A Two-Helix Minibinder for an Amycolatopsis MarR Regulator

The target was a MarR family winged helix-turn-helix transcriptional regulator from Amycolatopsis, or possibly one domain of it.

Target sequence: MTRTTGTEGRPLVPEELSDRVDCLLSKVAEAVRKDTDATFASLDIRGAHHSVLRMLGVCGPLAQKDLAARLRVDSSTIVDLVDQLEGRGLAERRRDLKDRRVYLVELTESGQRLLAAADERVGGLRRDVFAALSAAEYEQLRGLLDKLSTRWTTSA

Starting binder: NLELYKIAKKLFQALAAIYALAILKNGGKNDEELRRFRRIYRRAYRAYRRARYEYEEEVDEEEQ

The starting design, a 64-residue minibinder with two helices joined by a loop, had no well-defined position on the target. All complexes described here were modelled, and all binding outcomes are predictions rather than measurements. Each mutant was built on the best design so far and compared with it.

1. The first mutant, F12Y/Y45H/R52Y, was predicted to diminish binding. Its mutations lay in both binder helices, but neither it nor the starting design docked reliably, so no contact could explain the difference. It was set aside.

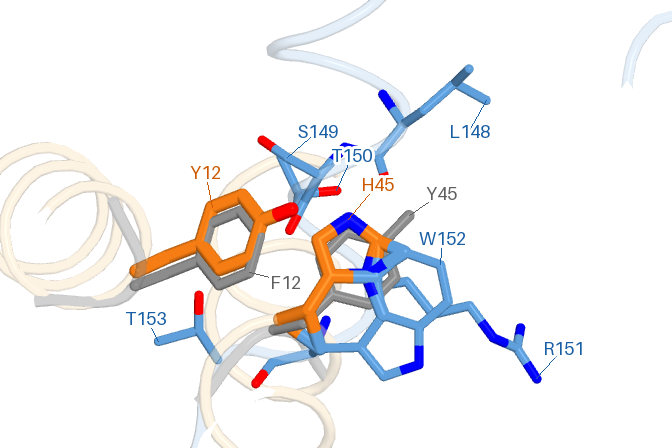
Y45H and F12Y near target Leu148 to Thr153, with the old binder overlaid on the new pose, old side chains in gray, new ones in orange and target residues in blue. In every panel, a dashed line is a polar contact in that particular model; a bond that most other predictions lack is treated as absent in the text.

2. For K9R/L24I, the prediction was greatly enhanced binding. A defined complex emerged. In the binder's first helix, Arg9 lay against target Glu92 and formed a salt bridge with it. Ile24 rested on target Arg113 and Ala117, its backbone hydrogen-bonded to Arg121. An ion pair and a nonpolar contact plausibly anchored opposite ends of the helix. Both mutations were carried forward.

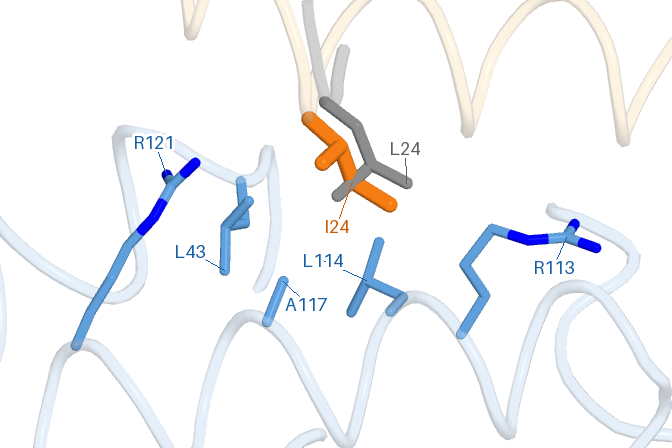
L24I beside target Arg113, Leu114, Ala117 and Arg121.

3. In this binder, F12M/K29G/R49N severely hindered predicted binding, and the defined pose was lost. Binder Phe12 had lain on target Gly89, where the absence of a side chain leaves room for a flat ring. Lys29, in the binder's loop, had paired with target Asp44, while Arg49 had no persistent partner. Losing the ring or the ion pair may have been responsible.

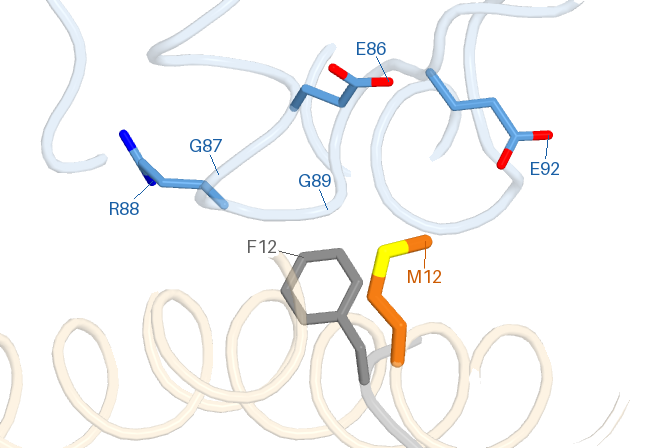
F12M near target Gly87, Arg88 and Gly89.

4. The F12D/E56Y mutant was computed to bind far less well than the best design so far. It had no reliable pose. Aspartate put a charge where the binder's ring had covered target Gly89. Tyrosine displaced Glu56, a second-helix acid that had leaned on Arg95 and hydrogen-bonded to Tyr103 in the target's strands.

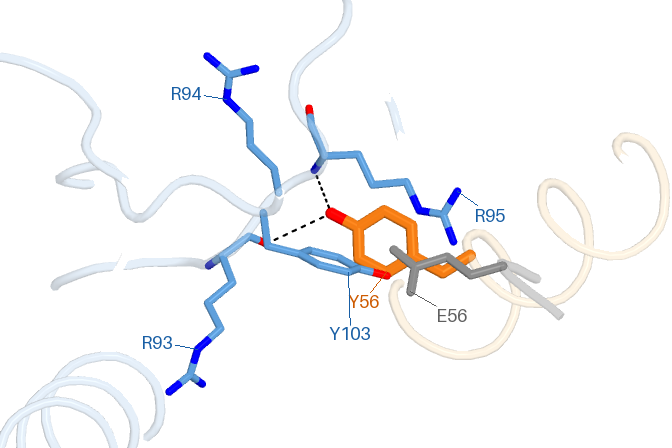
E56Y near target Arg95 and Tyr103.

5. F12T/E56L was strongly unfavorable for modelled binding. Docking again became uncertain. Threonine offered little of the ring's surface, and leucine could not hydrogen-bond to target Tyr103. With the same two positions changed together again, their contributions remained inseparable.

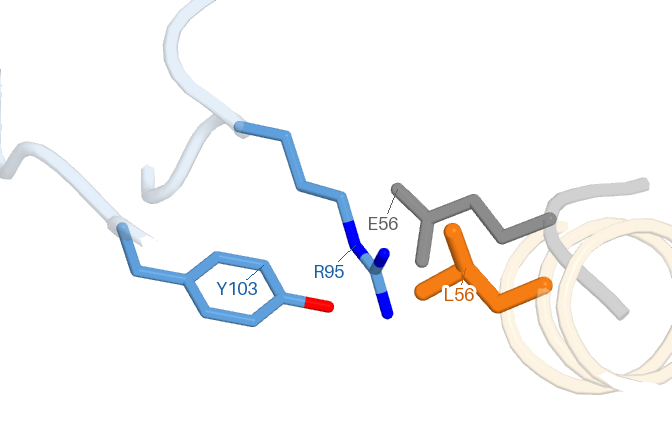
E56L near target Arg95 and Tyr103.

6. With R9H/I24V/R52Q, predicted binding was sharply diminished, and no stable placement remained. Histidine and glutamine, both largely neutral, were poor substitutes for the arginines paired with target Glu92 and Glu86. Binder Arg52 had also hydrogen-bonded to the backbone of target Arg93, and valine offered less nonpolar surface than Ile24.

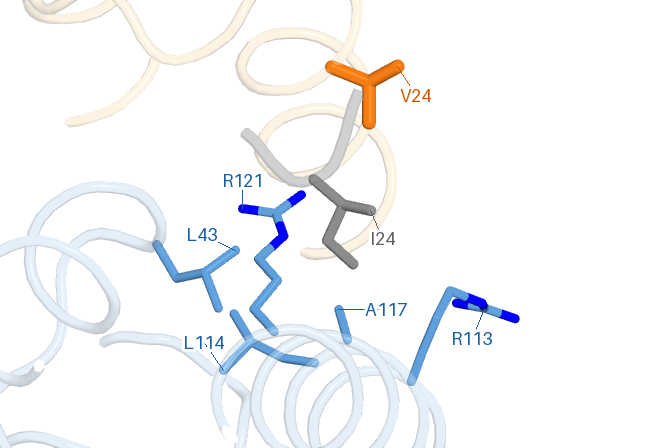
I24V overlaid on the earlier pose, near target Arg113, Ala117 and Arg121.

7. The prediction for R52E/E56R was much reduced binding, without a settled pose. The swap preserved net charge but, in the earlier arrangement, would have set an acid beside target Glu86 and a base beside target Arg95. The placement of charge therefore seemed to matter.

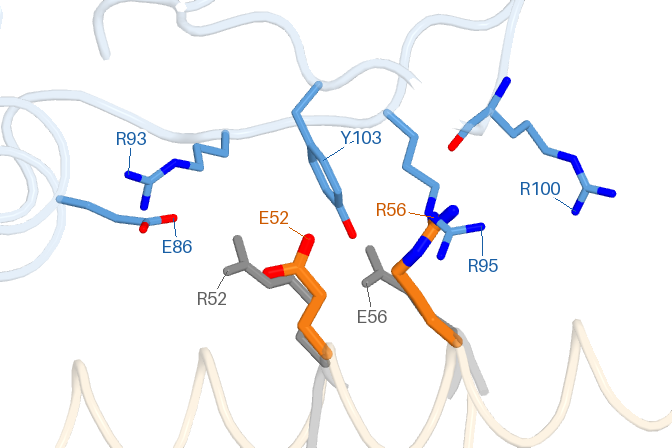
R52E and E56R overlaid on the earlier pose, near target Glu86, Arg93 and Arg95.

8. For this binder, R38F/Y45L/Y48Q was expected to hinder binding greatly. The complex became ill-defined. On the binder's second helix, Tyr45 had covered target Glu86 and Gly87 and hydrogen-bonded to the former, while Tyr48 had hydrogen-bonded to Glu92. Binder Arg38 had only grazed target Asp44. Removing both tyrosines was a plausible cause, though not an isolated one.

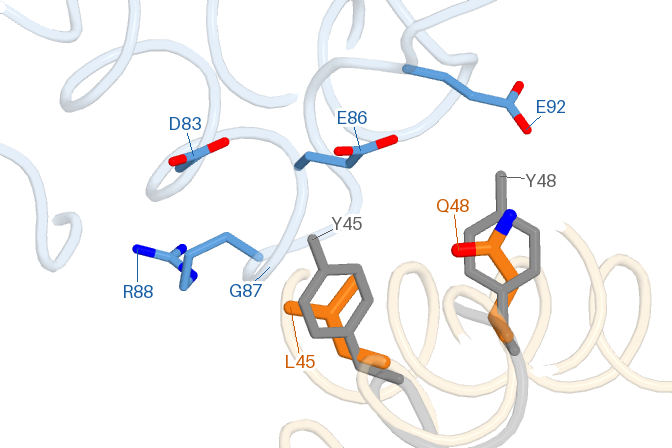
Y45L and Y48Q overlaid on the earlier pose, near target Glu86, Gly87 and Glu92.

9. The A20N/I23V/V59E mutant far outperformed the best design so far in predicted binding. Binder Ala20 and Val59 had scarcely reached the target. Now Asn20 hydrogen-bonded to the backbone and side chain of target Arg88, and Glu59 formed salt bridges with target Arg95 and Arg100. Val23 kept isoleucine's contact with target Leu43. The new polar contacts probably drove the gain, and all three mutations were kept.

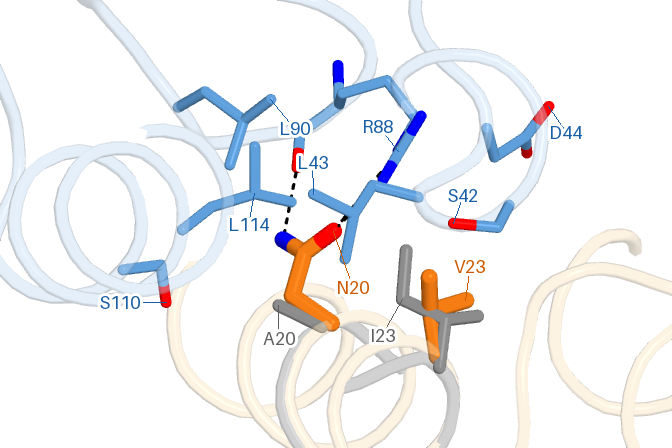
I23V and A20N near target Leu43, Arg88 and Ser110.

10. L21D/Y45F/Y48F was roughly neutral for computed binding and was not adopted. At binder position 21, a salt bridge to target Arg113 replaced leucine's packing against it. Phe45 still covered target Glu86 and Gly87, and position 48 remained peripheral, suggesting that neither hydroxyl was essential.

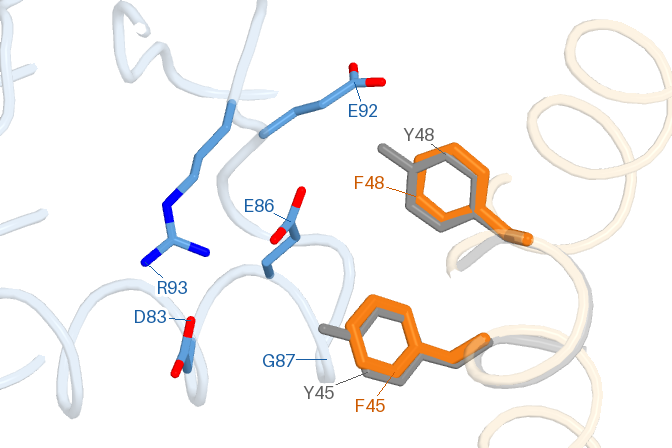
Y45F and Y48F near target Glu86, Gly87 and Glu92.

11. Under N26T/E63R, predicted binding was essentially unaffected. Binder position 26 had no lasting contact before or after. Arg63 gave up glutamate's salt bridge with target Arg100 and lay against that like-charged residue instead. The lack of a penalty suggested that this ion pair, near the binder's end, contributed little. Neither mutation was retained here.

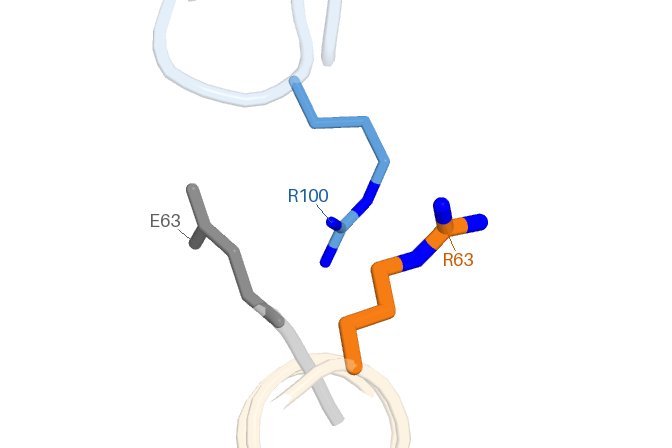
E63R beside target Arg100.

12. For A22L/Y45F/Y48F, the prediction was little change in binding, and the mutant was set aside. Binder Leu22, like alanine, found no regular partner. The ring at position 45 stayed on target Glu86 and Gly87, while binder Leu21 and Ile24 slipped off target Arg113 without evident cost.

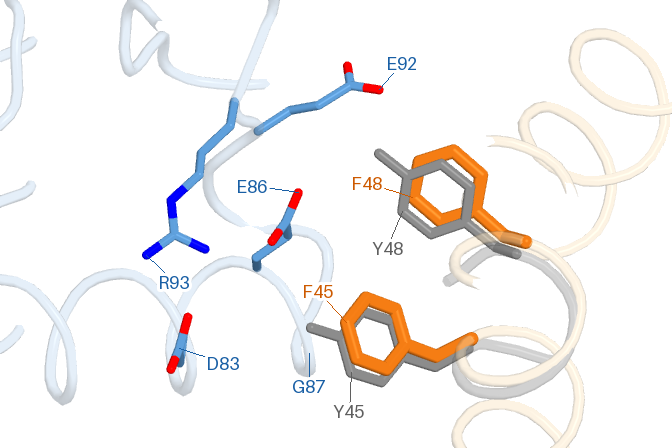
Y45F and Y48F near target Glu86 and Glu92.

13. In this binder, I40A/R52K/E63R helped predicted binding. Lys52 kept the salt bridge to target Glu86. Whereas Arg52 had by now sat close to the like charge of target Arg93, lysine hydrogen-bonded to that residue's backbone. This was the likeliest benefit, since binder position 40 made no sustained contact and Arg63 again traded an ion pair for a like-charged neighbor. All three mutations were carried forward.

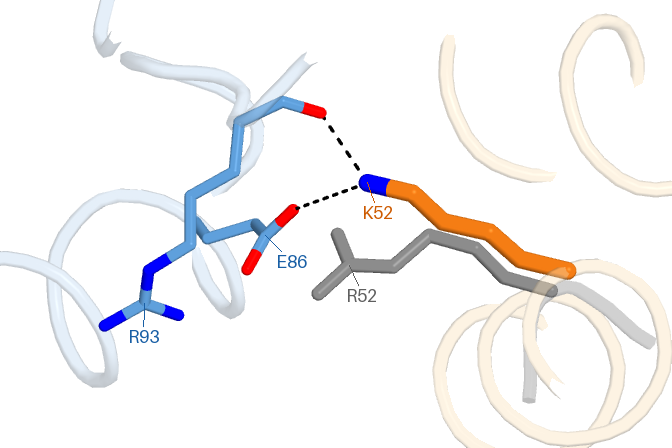
R52K near target Glu86 and Arg93.

14. The Q13A/Y45F mutant paralleled the best design so far in modelled binding and did not replace it. Alanine gave up only binder Gln13's glancing contacts with target Glu92 and Thr108, and Phe45 reproduced tyrosine's packing on target Glu86 and Gly87.

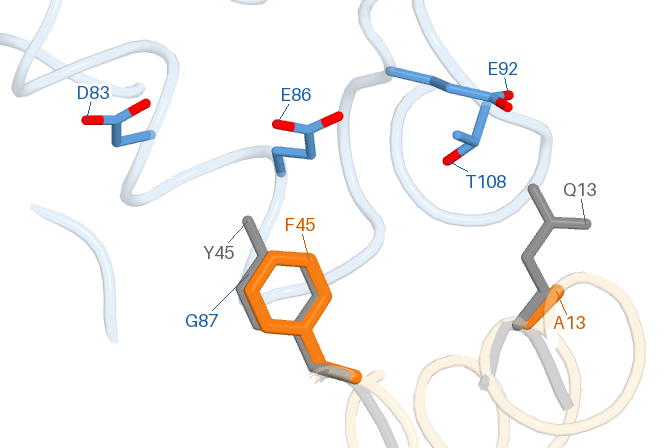
Y45F and Q13A near target Glu86, Gly87, Glu92 and Thr108.

15. R9K/V23W/G27N was unfavorable for predicted binding, despite added contacts. Binder Trp23 spread from target Leu43 onto Ser42 and Asp44, and Asn27 in the loop hydrogen-bonded to target Arg121. Lys9 kept the salt bridge to target Glu92 but lost arginine's packing, and binder Tyr48 lost its hydrogen bond there. A looser hold on Glu92, tryptophan's bulk or loss of the flexible glycine could have outweighed the gains.

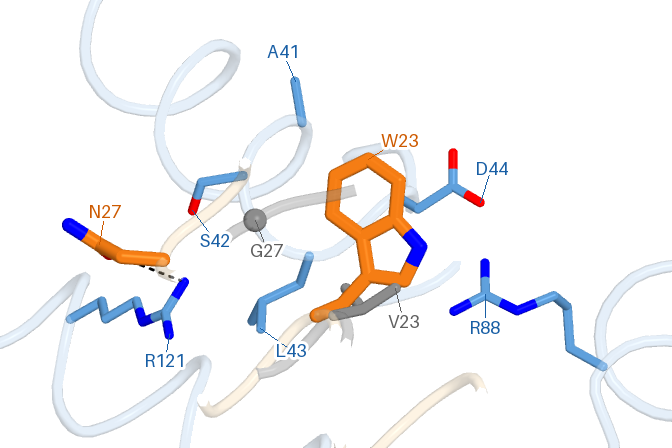
V23W and G27N near target Ser42, Leu43, Asp44 and Arg121.

16. With A16T/I24S/Y45F, computed binding was diminished. Binder Thr16 lay more closely on target Arg88 and Gly89. Ser24 added a hydrogen bond to target Arg121 but surrendered isoleucine's packing on Arg113, Leu114 and Ala117. Binder Arg9 and Tyr48 also loosened their contacts with target Glu92. As Y45F had been tolerated before, the lost nonpolar packing was a likely cause.

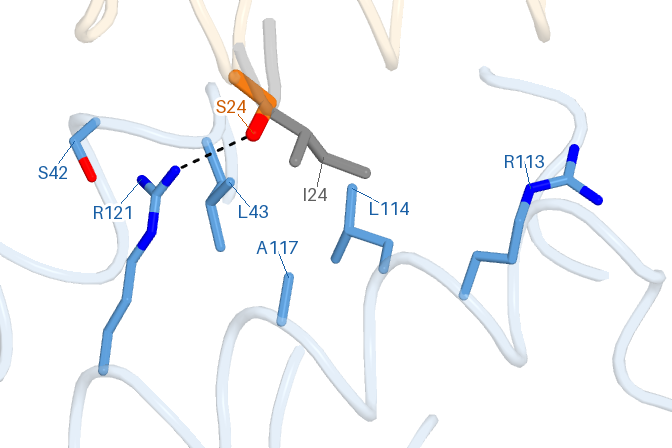
I24S near target Arg113, Leu114, Ala117 and Arg121.

17. The prediction for L11R/Q13A/Y48F was practically unchanged binding, and it was not adopted. Neither binder Arg11 nor Ala13 engaged the target steadily. Phe48 lost tyrosine's hydrogen bond to target Glu92, which thus appeared dispensable.

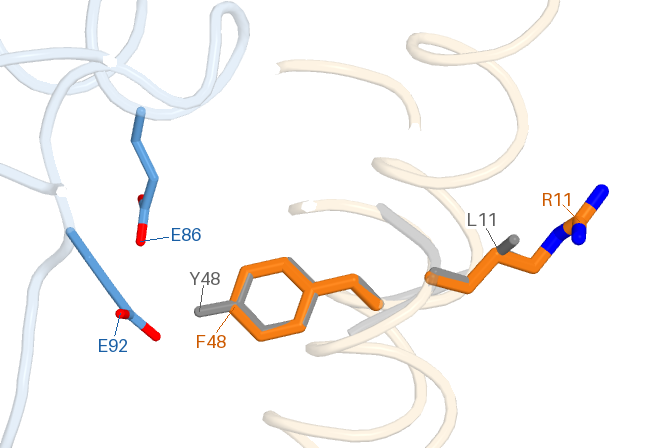
Y48F and L11R, with target Glu86 and Glu92.

The best design overall was mutant 13, carrying K9R/A20N/I23V/L24I/I40A/R52K/V59E/E63R. It had a well-defined modelled interface and was predicted to bind far better than the starting design.

Final binder: NLELYKIARKLFQALAAIYNLAVIKNGGKNDEELRRFRRAYRRAYRAYRRAKYEYEEEEDEERQ

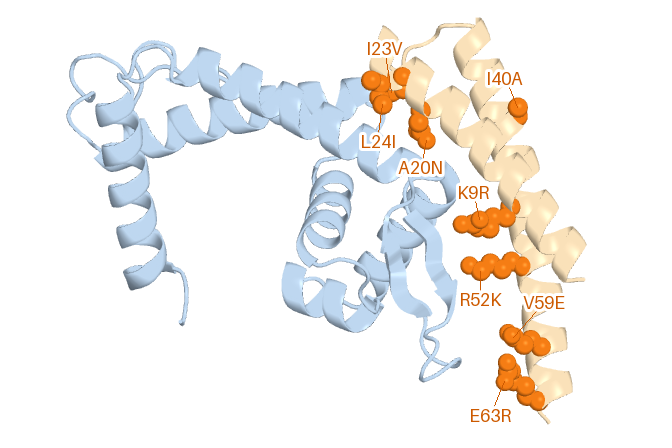
The final complex, with the target in pale blue, the binder in pale orange and side chains that differ from the start as orange spheres.

On the binder's first helix, the predictions favored arginine at position 9 for target Glu92, phenylalanine at 12 over Gly87 and Gly89, and asparagine at 20 for Arg88. They also favored compact nonpolar side chains: valine at 23 on target Leu43, and isoleucine at 24 on Arg113, Leu114 and Ala117.

On the second helix, they favored tyrosine or phenylalanine at 45 and 48, lysine at 52 for target Glu86, and acids at 56, 59 and 60 around target Arg95. Binder positions 11, 13, 21, 22, 26 and 63 appeared tolerant.

Because mutations came in groups, these preferences were inferences. The predictions argued against reversing the charges at 52 and 56, removing the rings at 12, 45 and 48, or shrinking residue 24. Added contacts alone did not ensure better predicted binding.